# Side-chain changes in a minibinder against a clam perlucin-like protein

A phenylalanine on a surface loop marked the binding site on the target, perlucin-like protein isoform X1 from the hard clam *Mercenaria mercenaria*. Small polar residues, prolines and histidines lay around it. The starting design was a helical minibinder of 76 residues.

Target sequence: MKPVLGFPRSGLKNDSILVTSASCPDGWVSHRSSCYWFTKDRFSFHDAENYCQGQHAFGHLVQVDDSTENSFIKDTLKAMHGAHRWMGLTDEKEEGTWVWVGSNTPTNFTDWFPGQPNSNTGEEDCVIFTNYNGYRWYDVSCNSNYEPICEMPSSGPVVG

Starting binder sequence: LKESPEELVRKLMEKYFPERDPYLEEQEKFFIVWAKKQAERAEKHYPEKADKELEKLLDEQAERLAKFYEKRKKKQ

Here is the predicted structure of the unmutated complex.
């Protein structure tokens, strides 16, 4: 008998494992309640945020809420042998006050490489995962071009 | 919070999208998950005004969804 509405064939397994690719669009990586998109296109910080917003109505540059999320991202980037990557963290509005662009909230978690942030002039107002030292955080110019990591919410397991 | 994130999203979806289609029904699911994350963040950083900050943020996001939906319809 066919499944209920929306998904005539479920990606869910019938047994004790509730796994579905339908919780994230194709090509996005699922982790907890979020989906992540790792594109190879390079952008300035604000163009990267605009790019992520254009990928999905709820898309933004990634916000890192805790160490578990940070480890997932760093491990994924290491496995990809990836380049430097934008996150959605900036202190452009107030030097020294790091705020996430998607939520407009201050950060409560950081993973700065030792000695960072170190901008003496306030011109390094945006943040990357740097591939030099295990993808720890570096403050860089917002006008530099890096590959973004986009984040959107997952829709959860789909039934019907 | 006085209302759950789910209830706030449902009210906003009715306000901005009185006629619904399957695409908007799916977007509401994403919106609810996103709103729950924003509620947690608002409570953590603005506990005395979390309700007001959350309502403002969700309304702005509903407007963004409306623009995204209009662009999608024009490509059809």
């Amino acid at each position: 008998m066919k499944p209920v509405l929306g998904f005539p064939r479920s990606g869910l397994k019938n047994d004790s494992i509730l796994v579905t690719s339908a919780s994230c669009p194709d090509g996005w990586v699922s982790h907890r309640s979020s989906c992540y998109w790792f594109t190879k296109d390079r952008f300035s910080f604000h163009d990267a945020e605009n790019y992520c917003q254009g990928q999905h109505a709820f898309g933004h540059l990634v916000q890192v809420d805790d160490s578990t999320e940070n480890s997932f991202i760093k491990d994924t980037l290491k496995a990809m042998h990836g380049a430097h990557r934008w996150m959605g963290l900036t202190d452009e509005k107030e030097e020294g006050t790091w705020v996430w662009v998607g939520s407009n909230t201050p950060t409560n978690f950081t993973d700065w490489f030792p000695g960072q942030p170190n901008s003496n002039t306030g011109e390094e107002d945006c943040v990357i995962f740097t591939n030099y030292n295990g993808y720890r955080w570096y403050d860089v110019s917002c006008n530099s071009n890096y590959e973004p990591i986009c984040e959107m919410p997952s829709s959860g397991p789909v039934v019907g | 919070l006085k209302e759950s994130p789910e209830e706030l999203v449902r009210k906003l979806m009715e306000k901005y999208f009185p006629e619904r289609d399957p695409y908007l029904e799916e977007q509401e699911k994403f919106f609810i998950v996103w709103a729950k994350k924003q509620a947690e963040r608002a409570e953590k950083h603005y506990p005395e005004k979390a309700d007001k900050e959350l309502e403002k943020l969700l309304d702005e996001q509903a407007e963004r969804l409306a623009k995204f939906y209009e662009k999608r319809k024009k490509k059809q």

All structures and outcomes described here were computed, and none was measured. Each variant was compared with the parent sequence, meaning the best design up to that point.

In the starting model, binder Phe30, Phe31 and Trp34 on helix 2, together with Gln61 and Leu65 on helix 3, surrounded that phenylalanine, target Phe58. Further along helix 2, binder Arg41 paired with target Asp65, and binder His45 and Tyr46 lay against the target loop containing Thr105 and Pro106.

## 1. V33F

When V33F was made, predicted binding was poorer, and the change was dropped. Binder Val33, on helix 2, had rested against target Pro153. The phenylalanine met target Ser154 instead, and binder Lys37 lost its hydrogen bond to target Ser34. A compact, branched side chain probably fitted against the proline ring better than a bulky aromatic one.

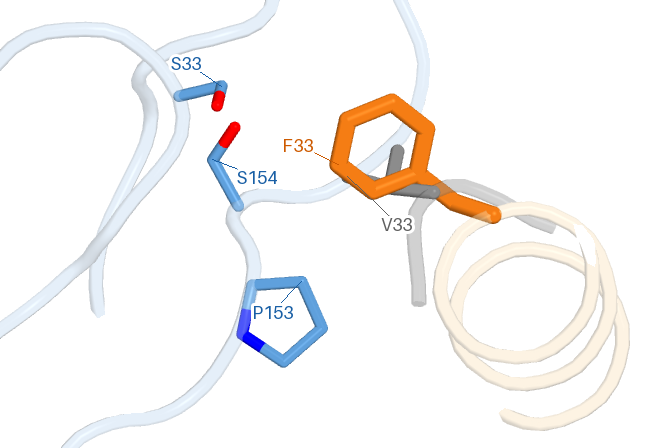
V33F near target Ser33, Pro153 and Ser154, with the old side chain in gray, the new one in orange and target residues in blue. Here and below, any dashes link polar atoms that lie close in one sampled model; the discussion ignores those that don't recur across predictions.

## 2. L65A

Put simply, L65A made the binder hold the target less tightly in the model, and it was not kept. Binder Leu65 had reached from helix 3 to target Phe58, whereas alanine only grazed target Ala57. A new hydrogen bond from binder Gln61 to target His60 did not make up the difference. The shorter side chain presumably left part of the Phe58 ring without nonpolar cover.

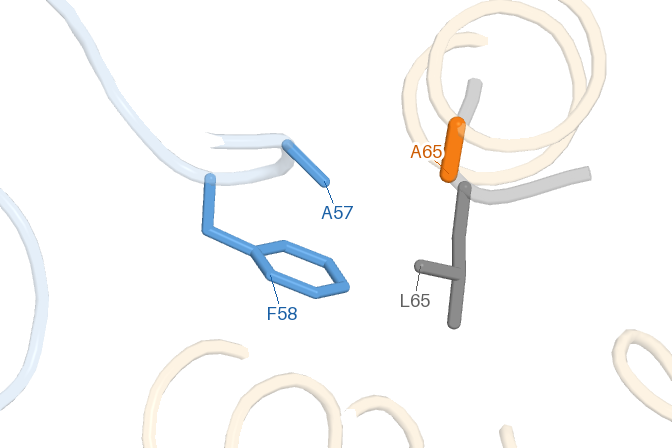
L65A beside target Ala57 and Phe58.

## 3. R41F

With R41F included, the binder was predicted to fall far short of the parent sequence, so the arginine stayed. On helix 2, binder Arg41 had formed a salt bridge with target Asp65 and had both packed against and hydrogen-bonded to target Gln63. The variant could not be placed on the target with confidence, leaving its contacts unknown. Phenylalanine offers neither charge nor a hydrogen-bond donor, which plausibly made it a poor partner for this polar patch.

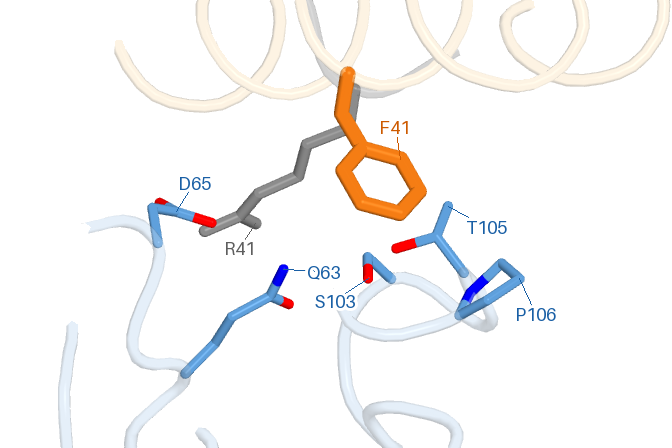
R41F laid onto the pose of the parent sequence, near target Gln63, Asp65, Ser103, Thr105 and Pro106.

## 4. Q61M

Introduced into the parent sequence, Q61M left predicted binding about the same and was not adopted. Binder Gln61, on helix 3, had touched target Phe58 and hydrogen-bonded to the backbone of target Ala57. Methionine kept only the Phe58 contact. Elsewhere, binder Arg64 lost its hydrogen bond to target His60, and binder Lys37 settled against target Ser33. A flexible side chain lying against the ring seemed sufficient at position 61, even without a polar tip.

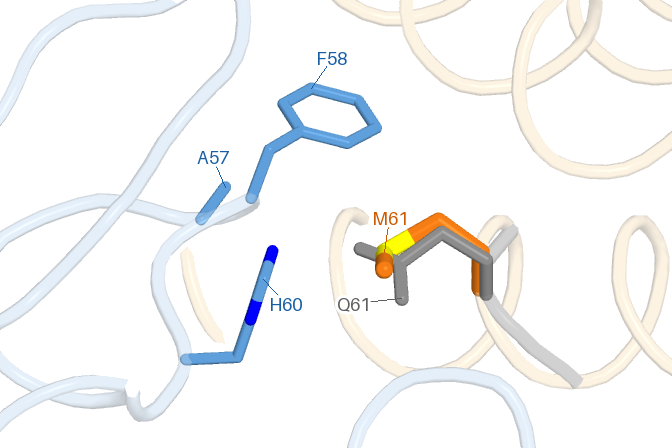
Q61M near target Ala57, Phe58 and His60.

## 5. Y16L + F31L + K49S

Y16L + F31L + K49S greatly weakened predicted binding, and the set was discarded. Binder position 16, on helix 1, and position 49, in a loop, had no stable contact with the target before or after. Leu31 still touched target Phe58, as Phe31 had, but binder His45 lost its hydrogen bond to the backbone of target Pro106. These differences hardly explained so large a decline. Thinner cover over Phe58 or a disturbed binder fold was possible, but no single change could be blamed.

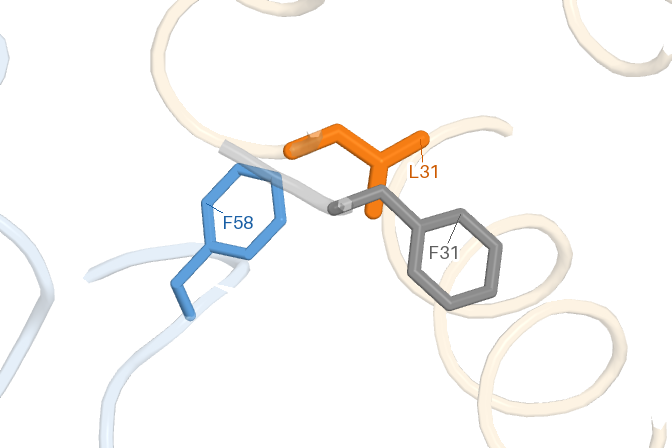
F31L beside target Phe58.

## 6. R41K

When R41K was made, predicted binding was far poorer, and arginine was again retained. Lysine preserved the positive charge and a hydrogen bond to target Gln63, but lost the packing on that residue and the salt bridge to target Asp65. Nearby, binder Lys44 left target Asn108, and binder His45 lost its bond to the backbone of target Pro106.

Taken with R41F, this suggested that charge alone was not enough. Arginine's longer reach and flat guanidinium group probably let it engage Gln63 and Asp65 together.

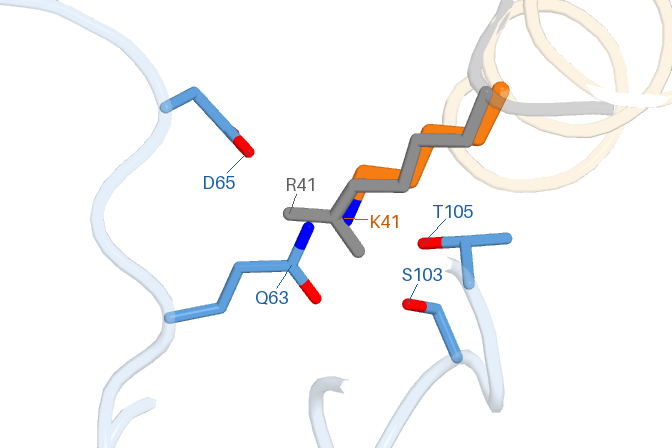
R41K near target Gln63, Asp65, Ser103 and Thr105.

## 7. E26S + L65I + F68L

E26S + L65I + F68L made the binder grip less tightly in the model, and the set was not kept. On helix 2, binder Glu26 had only brushed target Ser155, and serine made no lasting contact. Ile65 maintained the contact with target Phe58. Binder Phe68, on helix 3, had covered target Gly54, His56 and Ala57, but leucine reached only Ala57. Binder Arg64 also lost its hydrogen bond to target His60. A flat ring may have suited the surface around Gly54 better than a branched chain, although F68L was not tested alone.

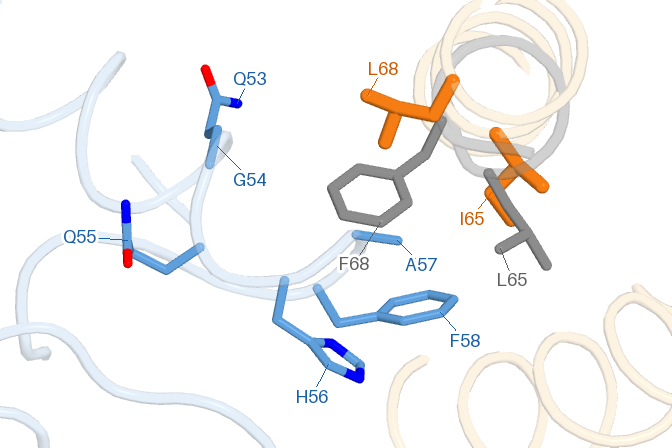
F68L and L65I along the target stretch from Gln53 to Phe58.

## 8. F30Q + Q38M + L65Q

Carrying F30Q + Q38M + L65Q, the binder was expected to perform far below the parent sequence, which was retained. Binder Phe30 had spanned target His56, Phe58 and the stretch from Met152 to Ser155. Glutamine kept Phe58 and Ser155 and hydrogen-bonded to the backbone of Pro153, but gave up the remaining packing. Met38, on helix 2, lay against target Ser103, which Gln38 had scarcely reached. Gln65 still touched target Phe58, and binder Glu26 gained a hydrogen bond to target Ser155.

The new hydrogen bonds did not rescue the variant. Placing polar amides where nonpolar side chains had enclosed Phe58 was a likely cost, though the individual effects could not be separated.

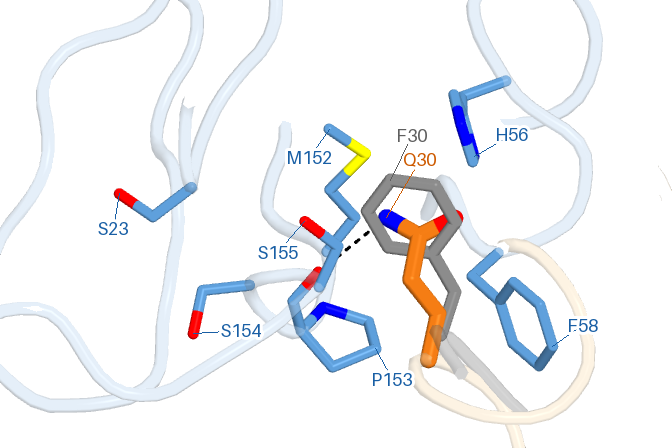
F30Q among target His56, Phe58, Met152, Pro153, Ser154 and Ser155.

## 9. K36Q

Engineered into the parent sequence, K36Q tightened predicted binding and was carried forward. Neither lysine nor glutamine at this helix 2 position held a steady contact with the target, so the contacts did not explain the gain. Removing a positive charge may have eased repulsion within the lysine-rich binder, but this remained conjecture.

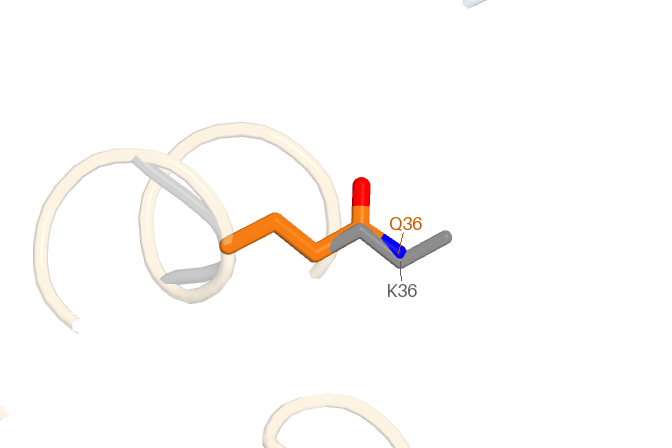
K36Q, with no target residue close enough to be drawn.

## 10. W34Y

W34Y improved predicted binding and joined K36Q in the parent sequence. Binder Trp34 had packed against target Phe58 and Pro153. Tyrosine kept both contacts and added packing and a hydrogen bond with target His60. One helical turn away, binder Gln38 moved against target Ser103 and hydrogen-bonded to the backbone of target Gly102, while binder Gln61 lost its bond to the backbone of target Ala57. The narrower ring with its terminal hydroxyl appeared to suit a spot where nonpolar and polar surfaces met.

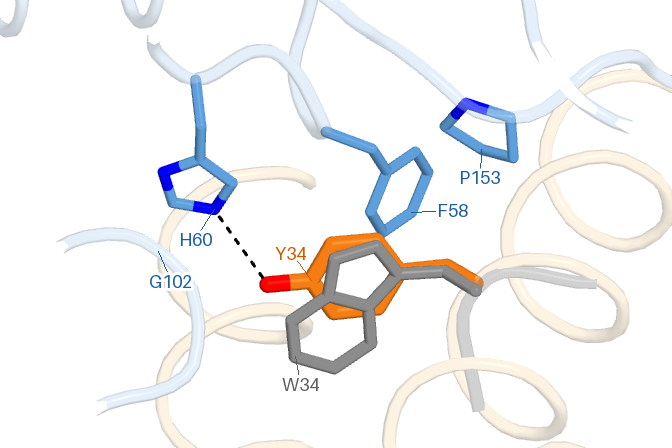
W34Y among target Phe58, His60, Gly102 and Pro153.

## 11. F30W

When F30W was made, predicted binding was poorer, and phenylalanine was kept. Tryptophan touched the same target residues as binder Phe30 and added a hydrogen bond to target Ser155. On helix 3, binder Gln61 regained its bond to the backbone of target Ala57, while binder Arg64 lost one to the backbone of target His56. The contacts gave no clear reason for the decline, although the larger ring may have crowded a space that phenylalanine already filled.

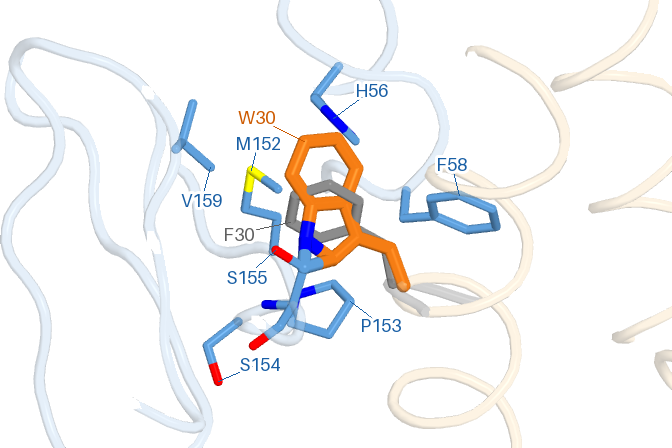
F30W near target His56, Phe58, Met152, Pro153, Ser154 and Ser155.

## 12. Y46F

In the model, Y46F left the binder holding the target much as before, and it was not adopted. Binder Tyr46, in the loop after helix 2, had hydrogen-bonded to the backbone of target Asn104. Phenylalanine lost that bond but still lay on target Thr105 and Pro106. The bond from binder Gln38 to target Gly102 also disappeared. The tyrosine hydroxyl therefore seemed to contribute little.

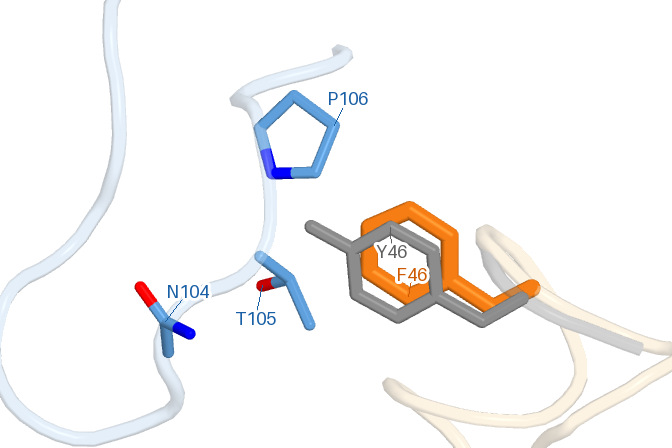
Y46F beside target Asn104, Thr105 and Pro106.

## 13. K37H

With K37H included, predicted binding tracked the parent sequence closely, and lysine stayed. Binder Lys37, on helix 2, had hydrogen-bonded to target Ser33 and Ser34. Histidine kept the bond to Ser33 and packed against that residue and target Pro153, while binder Gln61 regained its bond to the backbone of target Ala57. The added packing may have offset the lost Ser34 bond, and a full positive charge appeared unnecessary here.

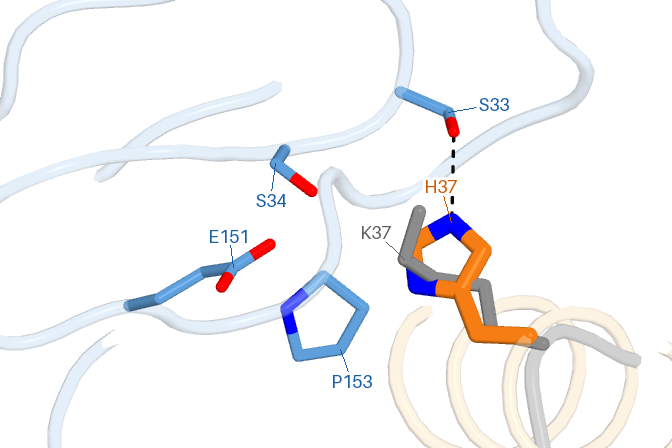
K37H near target Ser33, Ser34, Glu151 and Pro153.

## 14. Q61Y

Placed in the parent sequence, Q61Y loosened predicted binding and was dropped. Tyrosine kept the glutamine's contact with target Phe58 and added packing and a hydrogen bond with target His60. However, binder Tyr34 lost those same interactions with His60, and binder Gln38 lost its bond to target Gly102. The tyrosines apparently competed for one partner. Because the slimmer methionine had been tolerated at position 61, albeit before W34Y, crowding by the rigid ring was a reasonable explanation.

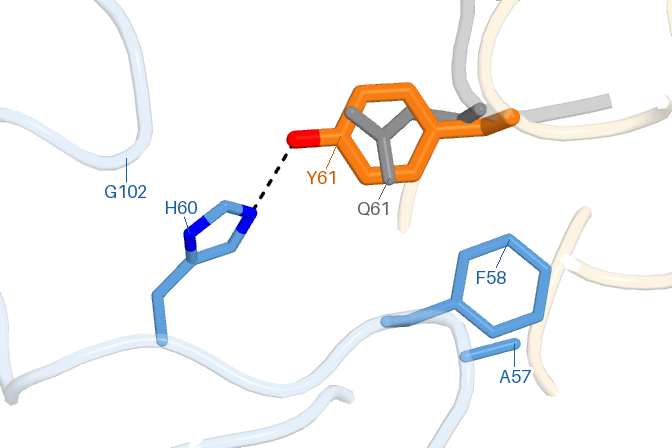
Q61Y near target Ala57, Phe58, His60 and Gly102.

## 15. Y46H

Y46H had little effect on predicted binding and was not taken forward. Histidine held none of the contacts that binder Tyr46 had made with target Asn104, Thr105 and Pro106. Neighbouring binder His45 also lost its bond to the backbone of target Pro106 and its packing on target Asn108. Together with Y46F, this suggested that position 46 added little despite lying at the interface.

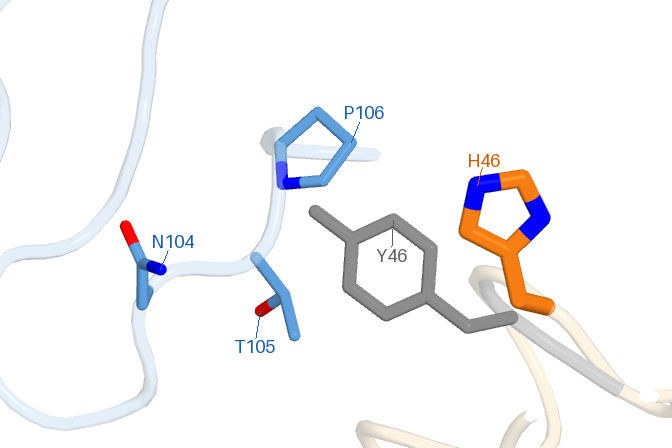
Y46H near target Asn104, Thr105 and Pro106.

## 16. Q36Y

When Q36Y was made, predicted binding was comparable, so glutamine remained. Binder Gln36 lay just within reach of target Val158 in the parent sequence, and tyrosine packed against it. Binder Lys37 gained packing on target Ser33, and binder Gln61 bonded to the backbone of target Ala57. Meanwhile, binder Tyr34 lost contact with target His60, and binder Gln38 lost its bond to target Gly102.

Gains and losses may have cancelled. Those same losses had accompanied Q61Y, so they probably did not account for that decline on their own.

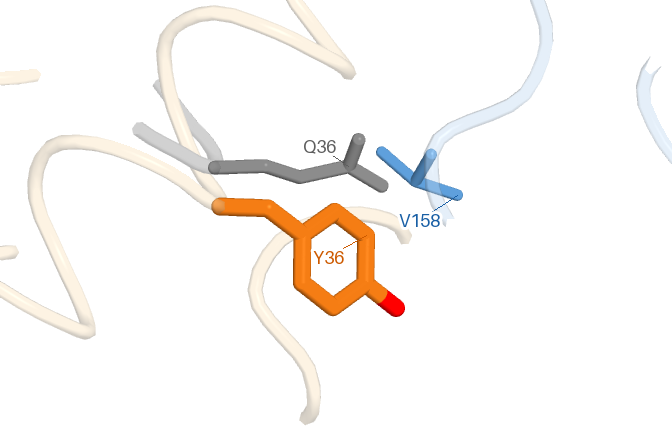
Q36Y beside target Val158.

## 17. Q38M + A42L + F68H

Q38M + A42L + F68H made the binder hold the target more tightly in the model, and all three changes were kept. Met38 gave up the glutamine's bond to target Gly102 but stayed against target Ser103. Leu42, also on helix 2, reached target Thr105, where alanine had made no stable contact. His68 preserved the phenylalanine's packing on target Gly54, His56 and Ala57 and added a hydrogen bond to the backbone of target Gln53. Binder Arg64 exchanged its bond to the backbone of target His56 for one to Gln53, and binder Tyr46 lost its bond to target Asn104.

Added nonpolar contact along helix 2 and a ring able to hydrogen-bond on helix 3 were both plausible contributors, but none of the changes was tested alone.

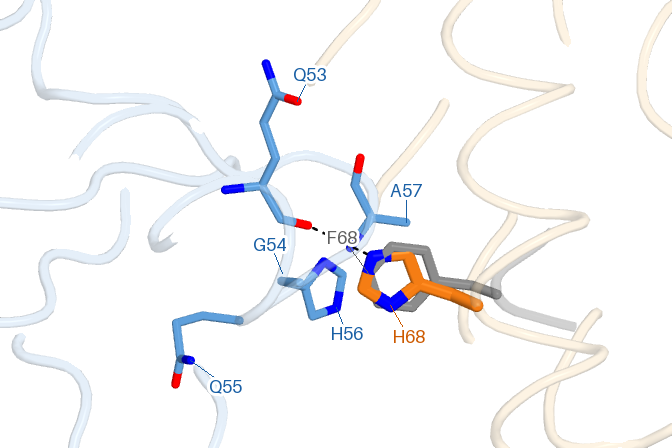
F68H beside target Gln53, Gly54, Gln55, His56 and Ala57.

## The best design

The best design carried W34Y + K36Q + Q38M + A42L + F68H. Its interface was modelled with confidence, and its predicted binding was far better than that of the starting design.

Final binder sequence: LKESPEELVRKLMEKYFPERDPYLEEQEKFFIVYAQKMAERLEKHYPEKADKELEKLLDEQAERLAKHYEKRKKKQ

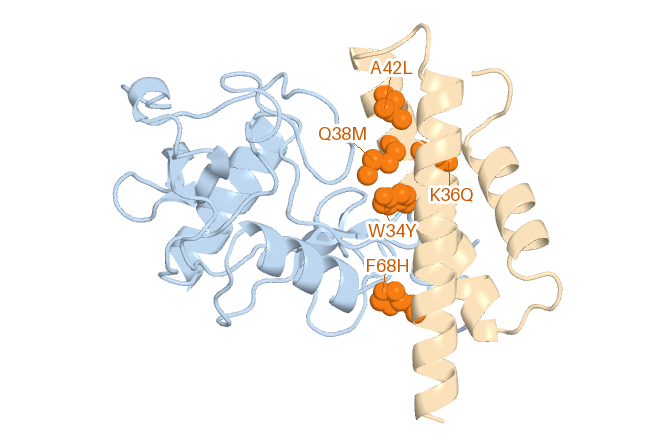
The final complex, with the target in pale blue, the binder in pale orange and side chains that differ from the start as orange spheres.

## What the target favored in a binder

The predictions favored a close, largely nonpolar enclosure of target Phe58, built from binder Phe30, Phe31, Tyr34 and Leu65. Phenylalanine did better than tryptophan at position 30, tyrosine better than tryptophan at 34, and leucine better than alanine at 65. The clearest single preference was for binder Arg41 opposite target Gln63 and Asp65, where even lysine fared far worse.

Around this core, the predictions favored compact valine at binder position 33, against target Pro153, and a flexible glutamine or methionine at 61. Met38 and Leu42 against target Ser103 and Thr105, with His68 over target Gly54 to Ala57, were favored as a set. Glutamine was preferred to lysine at binder position 36 for reasons that remained unclear, while positions 37 and 46 tolerated the substitutions tried.

The changes to avoid were replacing Arg41, shortening Leu65 and adding bulk at binder positions 30, 33 or 61. Combinations that removed an aromatic ring from position 30, 31 or 68 also fared poorly. An added hydrogen bond did not reliably improve predicted binding when it came with poorer packing or a likely crowding of its neighbours.